Shaping a minibinder against a CopG family protein

Our starting design was a 68-residue minibinder with three helices, and it had no well-defined position on its target, a ribbon-helix-helix protein of the CopG family from Acidaminobacter. Every structure and every verdict on binding here came from computation, and none from experiment.

The target, possibly one domain of the protein: MSKSIISLVLSDSIISKVDRESARTGKSRSQLIDDLLARHFGIDLPSIRFSEIVGMINERMAMLHTVSVLQDGADNAVEFRTALTYRYQPKILFQIQFSMMDHWLTATLRVSTRTTSSALLSLLKDFFIRLDSMEVMMLHEARRSGKMSTVLPAPLTVEAWDKVKFSATDLGRAPMTAFDGTRFIRRYSFNALETASEEVAEQMLNACKWINRGLNLYFGKAEGGPGFETALERLHVELLQANP

The starting binder: MSEFEKELKEIAEYIDEKGEEIDDDEEVKRLAKQLKKLMKNAKDEEQRRQVFIAYRYLAYLYWKKKNR

In silico complex, binder last:
């Protein structure tokens, strides 16, 4: 959204309150006034948008008895836990953080575990490689057939195309999911001018559901046995049929 | 149709029709080089995404062959 400069004459008492809030929050006078007017006129601002999306996700996650929602007061983030069907039932933490640049809303999904087990981390790395590969195939098929997938997460934004090296080792990787040593990271992008807050919330819930159900398929099939990719294909078809 | 769109369509259709039959590493490298060149000619993020999806599909086919 473009911005314009205007001059305002406001009462000293109003300016004093704005300055006090500016010091408390770290927001500029202009940002605070813009936020107030946007709320009054019902205009979508990033902070209002994030609060709406986070609230919808938290509300829907609270209805799931296998999920623990973590409340920390962050307006642009949500966290929750699920359990794996794996030895000692380790917990998987999902964190979604929202940001905005221009009209692009980015949801950064971080998936992690507290385990120090190198065996579990290796299995999770294998899972994301195979999931990412299947997602690329599914997105390709959807585009080729003219049936845009409405139930797979929005395509991941390529962060740095010029960093993609073409070699046999790179061909064996599916870099949709990054690993920073502790967390698996995926990014989802939405055109904020054309995508309602409810749709963003639903797509991020679907992304988490997709990963969580994929994890259950992976670990329920002898730790990524030969049926995993077939089960993912069936899951995708099931989700497409449920959301025509 | 633009030069970019024609070139992408040709490469993507070739990969769709012959991709599972490609056994030659040099053919895969040649296709990837063509897609990399095409990425440089992409005018916006949507075109970059389309080239990337074609590249990732080629990479998936090659990975599947190597890991069977």
């Amino acid at each position: 959204m473009s911005k314009s400069i205007i001059s305002l004459v406001l009462s000293d008492s109003i300016i004093s309150k704005v300055d006090r809030e500016s010091a408390r929050t770290g927001k500029s006078r202009s940002q605070l006034i813009d936020d107030l007017l946007a709320r009054h006129f019902g205009i979508d601002l990033p902070s209002i948008r994030f609060s709406e999306i986070v609230g919808m996700i938290n509300e829907r996650m609270a209805m799931l008895h296998t999920v623990s929602v973590l409340q920390d007061g962050a307006d642009n983030a949500v966290e929750f836990r699920t359990a794996l069907t794996y030895r000692y039932q380790p917990k998987i933490l999902f964190q979604i953080q929202f940001s905005m640049m221009d009209h692009w809303l980015t949801a950064t999904l971080r998936v992690s575990t507290r385990t120090t087990s190198s065996a579990l981390l290796s299995l999770l790395k294998d899972f994301f490689i195979r999931l990412d590969s299947m997602e690329v195939m599914m997105l390709h098929e959807a585009r080729r057939s003219g049936k845009m997938s409405t139930v797979l997460p929005a395509p991941l934004t390529v962060e740095a195309w010029d960093k993609v090296k073409f070699s046999a080792t790179d061909l064996g990787r599916a870099p949709m999911t990054a690993f920073d040593g502790t967390r698996f990271i995926r990014r989802y992008s939405f055109n904020a001018l054309e995508t309602a807050s409810e749709e963003v919330a639903e797509q991020m819930l679907n992304a988490c559901k997709w990963i969580n159900r994929g994890l259950n398929l992976y670990f329920g099939k002898a730790e990524g046995g030969p049926g995993f990719e077939t089960a993912l294909e069936r899951l995708h078809v099931e989700l497409l049929q449920a959301n025509p | 149709m633009s030069e970019f769109e024609k070139e992408l369509k040709e490469i993507a259709e070739y990969i769709d029709e012959k991709g599972e039959e490609i056994d030659d590493d040099e053919e895969v490298k040649r296709l990837a080089k063509q897609l990399k060149k095409l990425m440089k000619n992409a005018k916006d993020e949507e075109q970059r995404r389309q080239v990337f999806i074609a590249y990732r599909y080629l990479a998936y086919l090659y990975w599947k062959k190597k890991n069977r």

Each design was compared with the parent sequence, meaning the best one up to that point. All mutations were in the binder.

Design 1. We began in helix 3 with Y55P. With the parent's placement uncertain, Y55 had no contacts we could trust. The variant was expected to be a weaker binder, and it was dropped. It did not settle on the target either. Proline lacks the backbone NH that a helix uses for hydrogen bonding, so it may have disturbed helix 3.

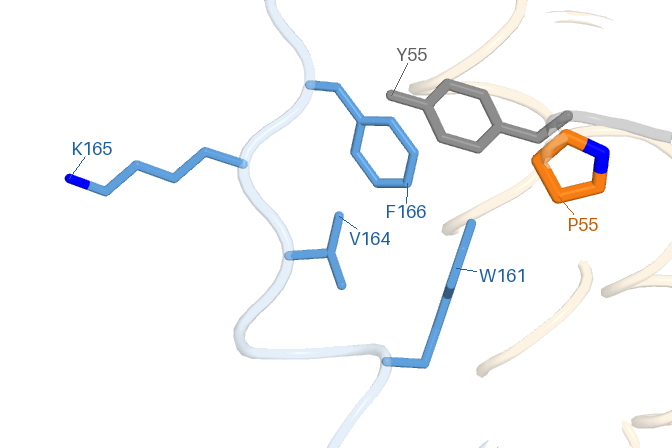
Y55P is shown with target W161 and F166, with the old side chain in gray, the new one in orange and the target's residues in blue. Each close-up shows one of several predicted models, with close polar atoms joined by dashes; some don't hold up in repeat predictions, and the text doesn't count them.

Design 2. D16Y exchanged an acid in helix 1, with no known partner, for an aromatic ring. Again we had to expect a weaker binder, and the parent stayed. The placement remained uncertain, so no contact could tell us whether the lost charge or the added bulk mattered.

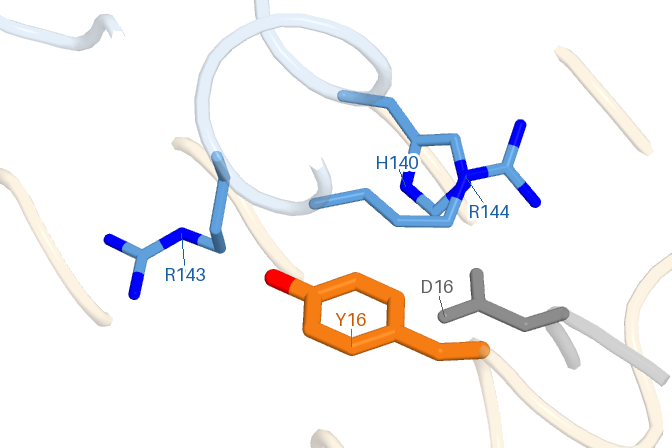
D16Y is shown with target H140, R143 and R144.

Design 3. I53M put a longer, more flexible side chain in helix 3, where the isoleucine had no reliable contacts. A weaker binder was the prediction, so I53 remained. The methionine found no definite site, leaving the result unexplained.

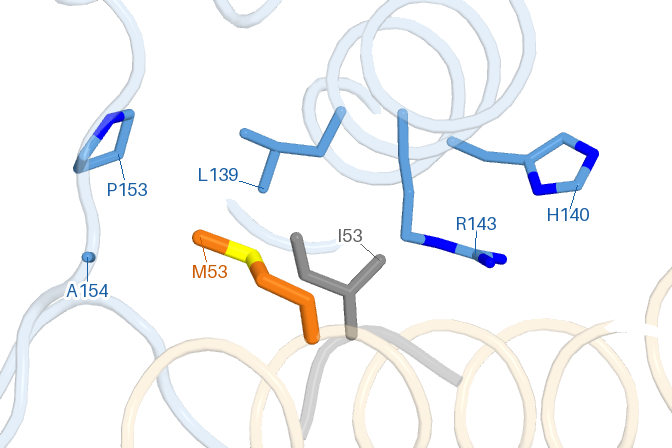
I53M is shown with target L139, H140 and R143.

Design 4. Q50E and Y57Q came together, adding a negative charge to helix 3 and removing a ring. Neither original residue had an established partner. This design was expected to bind more weakly and was set aside. It also lacked a dependable position, and we could not divide the blame between the mutations.

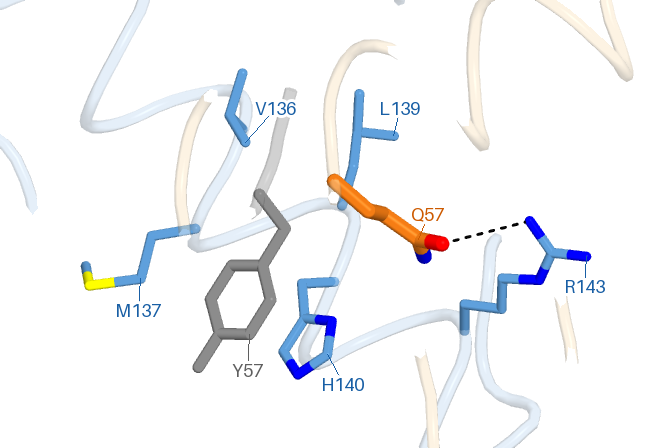
Y57Q is shown with target V136, M137 and H140.

Design 5. A54T introduced a small, branched, polar side chain at another helix 3 position without assigned contacts. Expected binding was about the same, and the parent was kept. The threonine did nothing visible to anchor the binder.

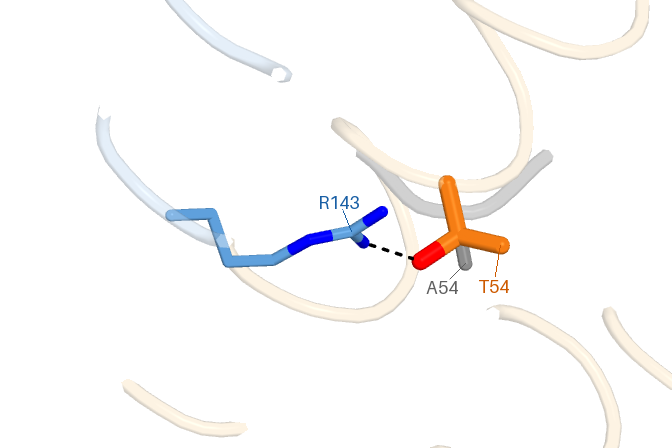
A54T is shown with target R143.

Design 6. Q50K and R56D added a positive charge at one helix 3 position and reversed the charge at another, neither with a known partner. Together they gave what was expected to be a weaker binder, and both were discarded. With the complex still ill defined, the contacts offered no reason.

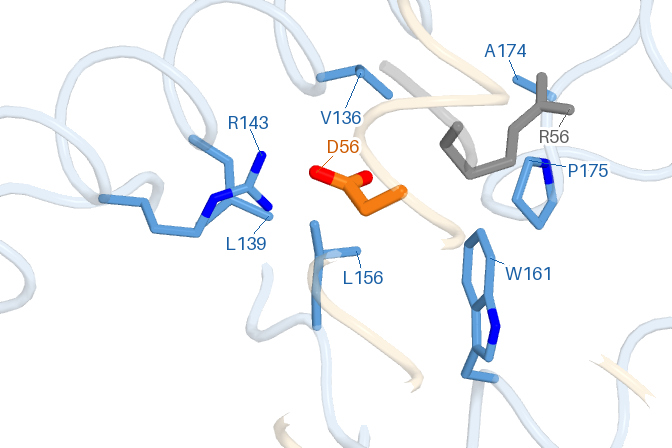
R56D is shown with target V136, L139 and P175.

Design 7. F52Y and Y55S added a hydroxyl to one ring of helix 3 and cut another ring down to serine. Neither old ring had been reliably placed. The variant was expected to bind about as well as the parent sequence, which stayed. Yet contacts now appeared: Y52 lay against target L156, and S55 against target W161. Finding a position had not, by itself, improved predicted binding.

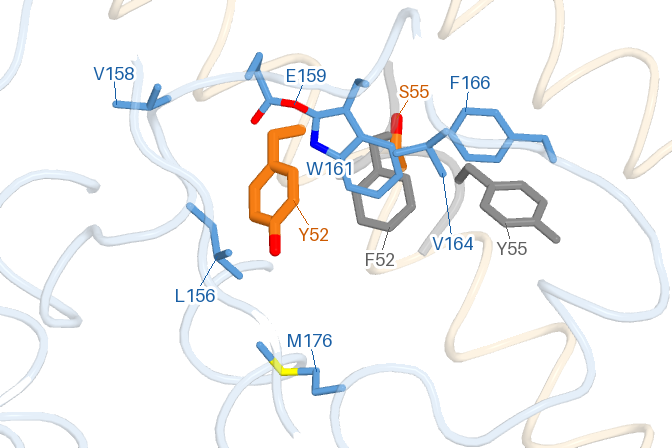
F52Y and Y55S are shown with target L156, W161 and F166.

Design 8. Y55L replaced the same unplaced tyrosine with leucine. This one was expected to be a stronger binder, and it became the parent sequence. The binder now had a defined position, with L55 nestled against target W161 and F166. Leucine plausibly suited these rings because it is nonpolar, more compact than tyrosine, larger than serine and, unlike proline, comfortable in a helix.

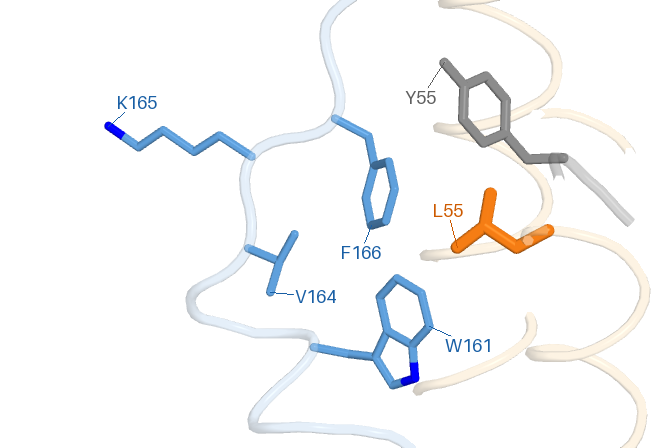
Y55L is shown with target W161 and F166.

Design 9. Next came A12V in helix 1 and Y62D in helix 3. A12 only grazed target R143, while Y62 rested against target A168, L171 and G172 and hydrogen-bonded to the backbone of A168. We could expect a weaker binder from this pair, so neither was kept. The defined position was lost altogether. Putting a short acid on that largely nonpolar surface was a plausible cause, although the valine could have contributed.

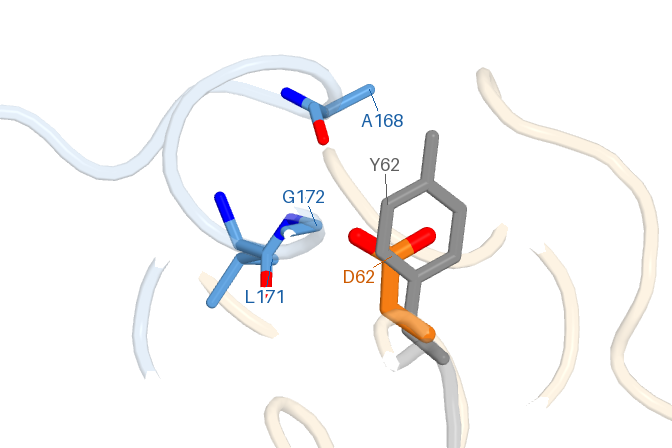
Y62D is shown with target A168, L171 and G172, with the variant laid onto the parent's pose.

Design 10. F52Y returned, this time with I53A. In the parent, F52 touched target L156 and W161, and I53 touched target L139, R143 and M148. The result was expected to be a far stronger binder, and both mutations were carried forward. Y52 kept the old contacts and added L139 and P155, while A53 stayed against L139 and R143. Binder E46 now met target M148, and binder R49 hydrogen-bonded to its backbone. Meanwhile binder D16 lost a hydrogen bond to target H140, and binder M39 left target W161. The smaller residue at 53 may have let the helix and its tyrosine seat better, but neither mutation was tested alone.

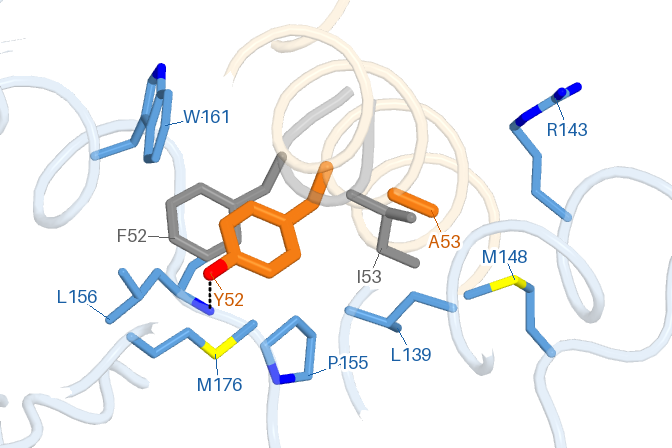
F52Y and I53A are shown with target L139, R143, P155, L156 and W161.

Design 11. A12M lengthened the helix 1 alanine that just brushed target R143. The expectation was a weaker binder, and alanine stayed. M12 did make fuller contact with R143, so the contacts did not explain the decline. Both designs that enlarged this residue fared worse, perhaps because room there was limited.

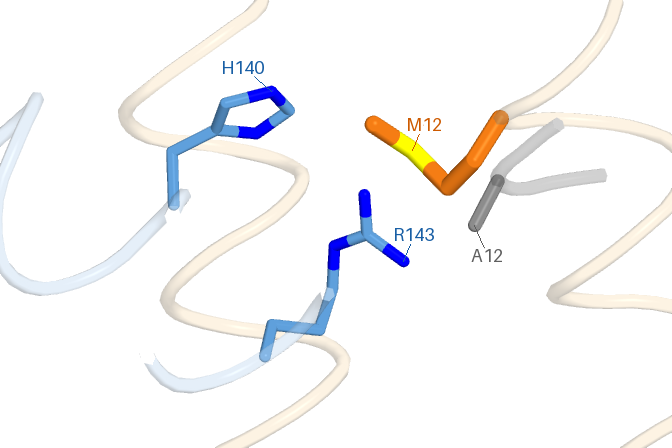
A12M is shown with target H140 and R143.

Design 12. Y60R replaced a helix 3 ring that lay against target S133 and V136. This design was expected to be a weaker binder than its parent and went no further. R60 hydrogen-bonded to S133 and touched V136 and M137. A flexible, charged side chain probably covered this partly nonpolar helix face less well than a flat ring, despite the new bond.

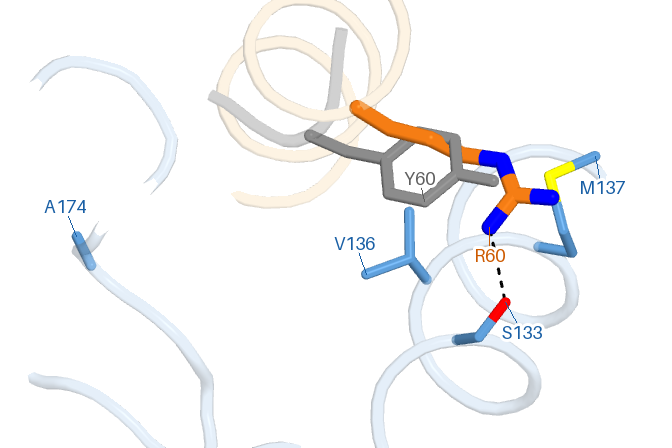
Y60R is shown with target S133, V136 and M137.

Design 13. E45K reversed a charge in helix 3, where E45 sat close to another acid, target E194. Here a stronger binder was expected, and the variant took over as the parent sequence. K45 lay against E194, hydrogen-bonded to its backbone and formed a salt bridge with target E199. The likely reason was that a repulsion had become an attraction.

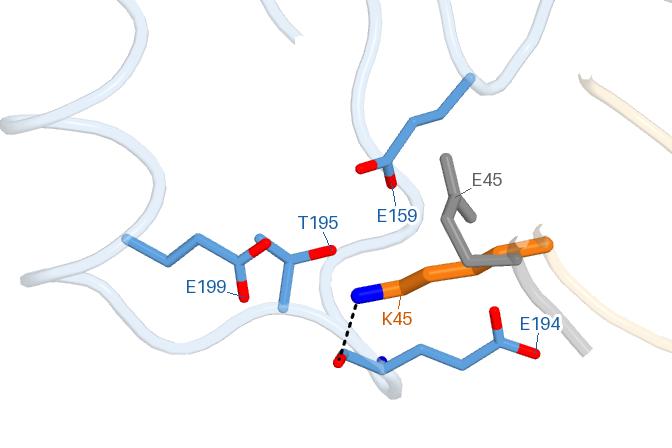
E45K is shown with target E194 and E199.

Design 14. About a turn along the helix, R48L replaced an arginine that formed a salt bridge with target E194. The leucine version was expected to be a weaker binder, so R48 was retained. L48 reached target W104, but the salt bridge was gone. Binder K45 also stopped leaning on E194, and binder W63 lost target P175. This acidic region apparently gained more from a positive charge than from a nonpolar contact.

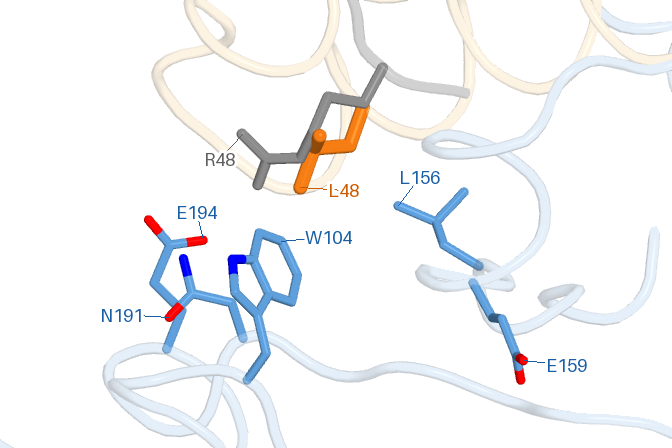
R48L is shown with target W104 and E194.

Design 15. K29I in helix 2 was paired with R49Q in helix 3. K29 had no consistent partner, whereas R49 lay against target M148 and hydrogen-bonded to the backbones of M148 and V151. The pair yielded what was expected to be a stronger binder, our new parent sequence. I29 settled against target F166 and S167, and Q49 only skimmed M148. More of helix 2 joined in, with binder D25, A32 and K33 meeting target A168, L171 and F166, respectively. Binder K45, R56 and Y60 gave up their packing against target E194, M176 and M137, respectively. Engaging helix 2 may have outweighed these losses, though the two mutations were not separated.

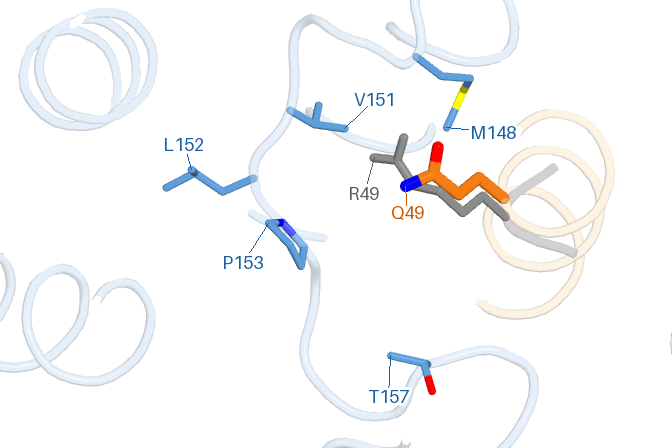
R49Q is shown with target M148 and V151.

Design 16. Y52L and L55W moved aromatic bulk along helix 3. Y52 contacted target L139, L156, T157 and W161 and hydrogen-bonded to the backbone of P155, while L55 rested on W161. With both changed, we were left expecting a weaker binder, and the parent stood. L52 touched only target E159 and W161, and W55 spread over W161, F166 and L171. Binder Y62 and W63 gained target L171 and P175, respectively, but binder I29 and K33 lost F166, and binder A32 lost L171. The tryptophan may have displaced helix 2, while leucine could not reproduce the tyrosine's hydrogen bond. Either could have caused the decline.

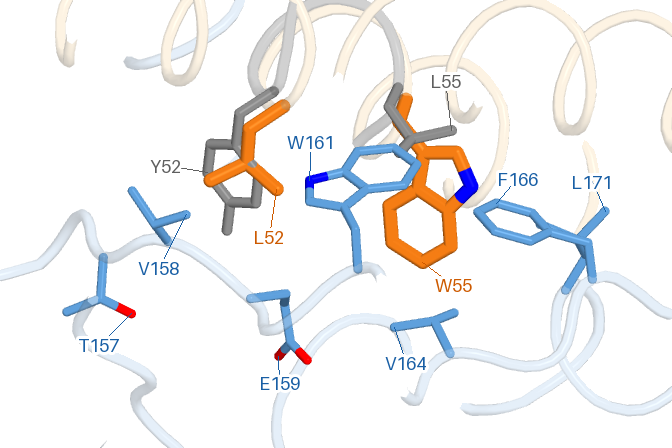
Y52L and L55W are shown with target T157, W161, F166 and L171.

The best overall was design 15, carrying K29I, E45K, R49Q, F52Y, I53A and Y55L. It had a confidently modelled interface and was expected to be a far stronger binder than the starting design.

Its sequence: MSEFEKELKEIAEYIDEKGEEIDDDEEVIRLAKQLKKLMKNAKDKEQRQQVYAALRYLAYLYWKKKNR

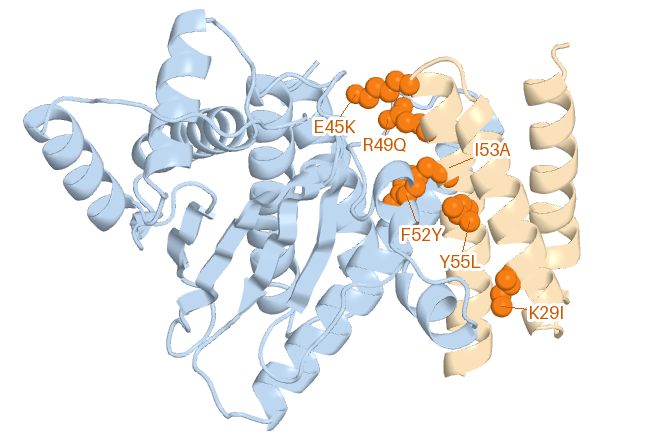
The whole final complex is shown with the target in pale blue, the binder in pale orange and the side chains that differ from the start as orange spheres.

So what did this target want? The predictions favored a largely nonpolar face on binder helix 3, with leucine at 55 against target W161. They also favored, as a pair, tyrosine at 52 among target L139, L156 and W161 and a small alanine at 53. Further along, binder Y57 covered target M137 and H140, Y60 covered S133 and V136, Y62 covered A168 and G172, and W63 covered I129 and M176. Helix 2 added a second surface around target F166, including the nonpolar I29 that arrived with Q49.

Around that core, the predictions favored complementary charges, most clearly binder K45 and R48 facing target E199 and E194. The final model also paired binder R56 with target E135, binder K36 with target D162, and binder D16 with target R143 and R144. They argued against an acid at 45, leucine at 48, proline at 55, methionine at 12 or 53, tyrosine at 16 and arginine at 60. Removing the rings at 52, 57 or 62 also looked unfavorable, although each was tested only alongside another mutation.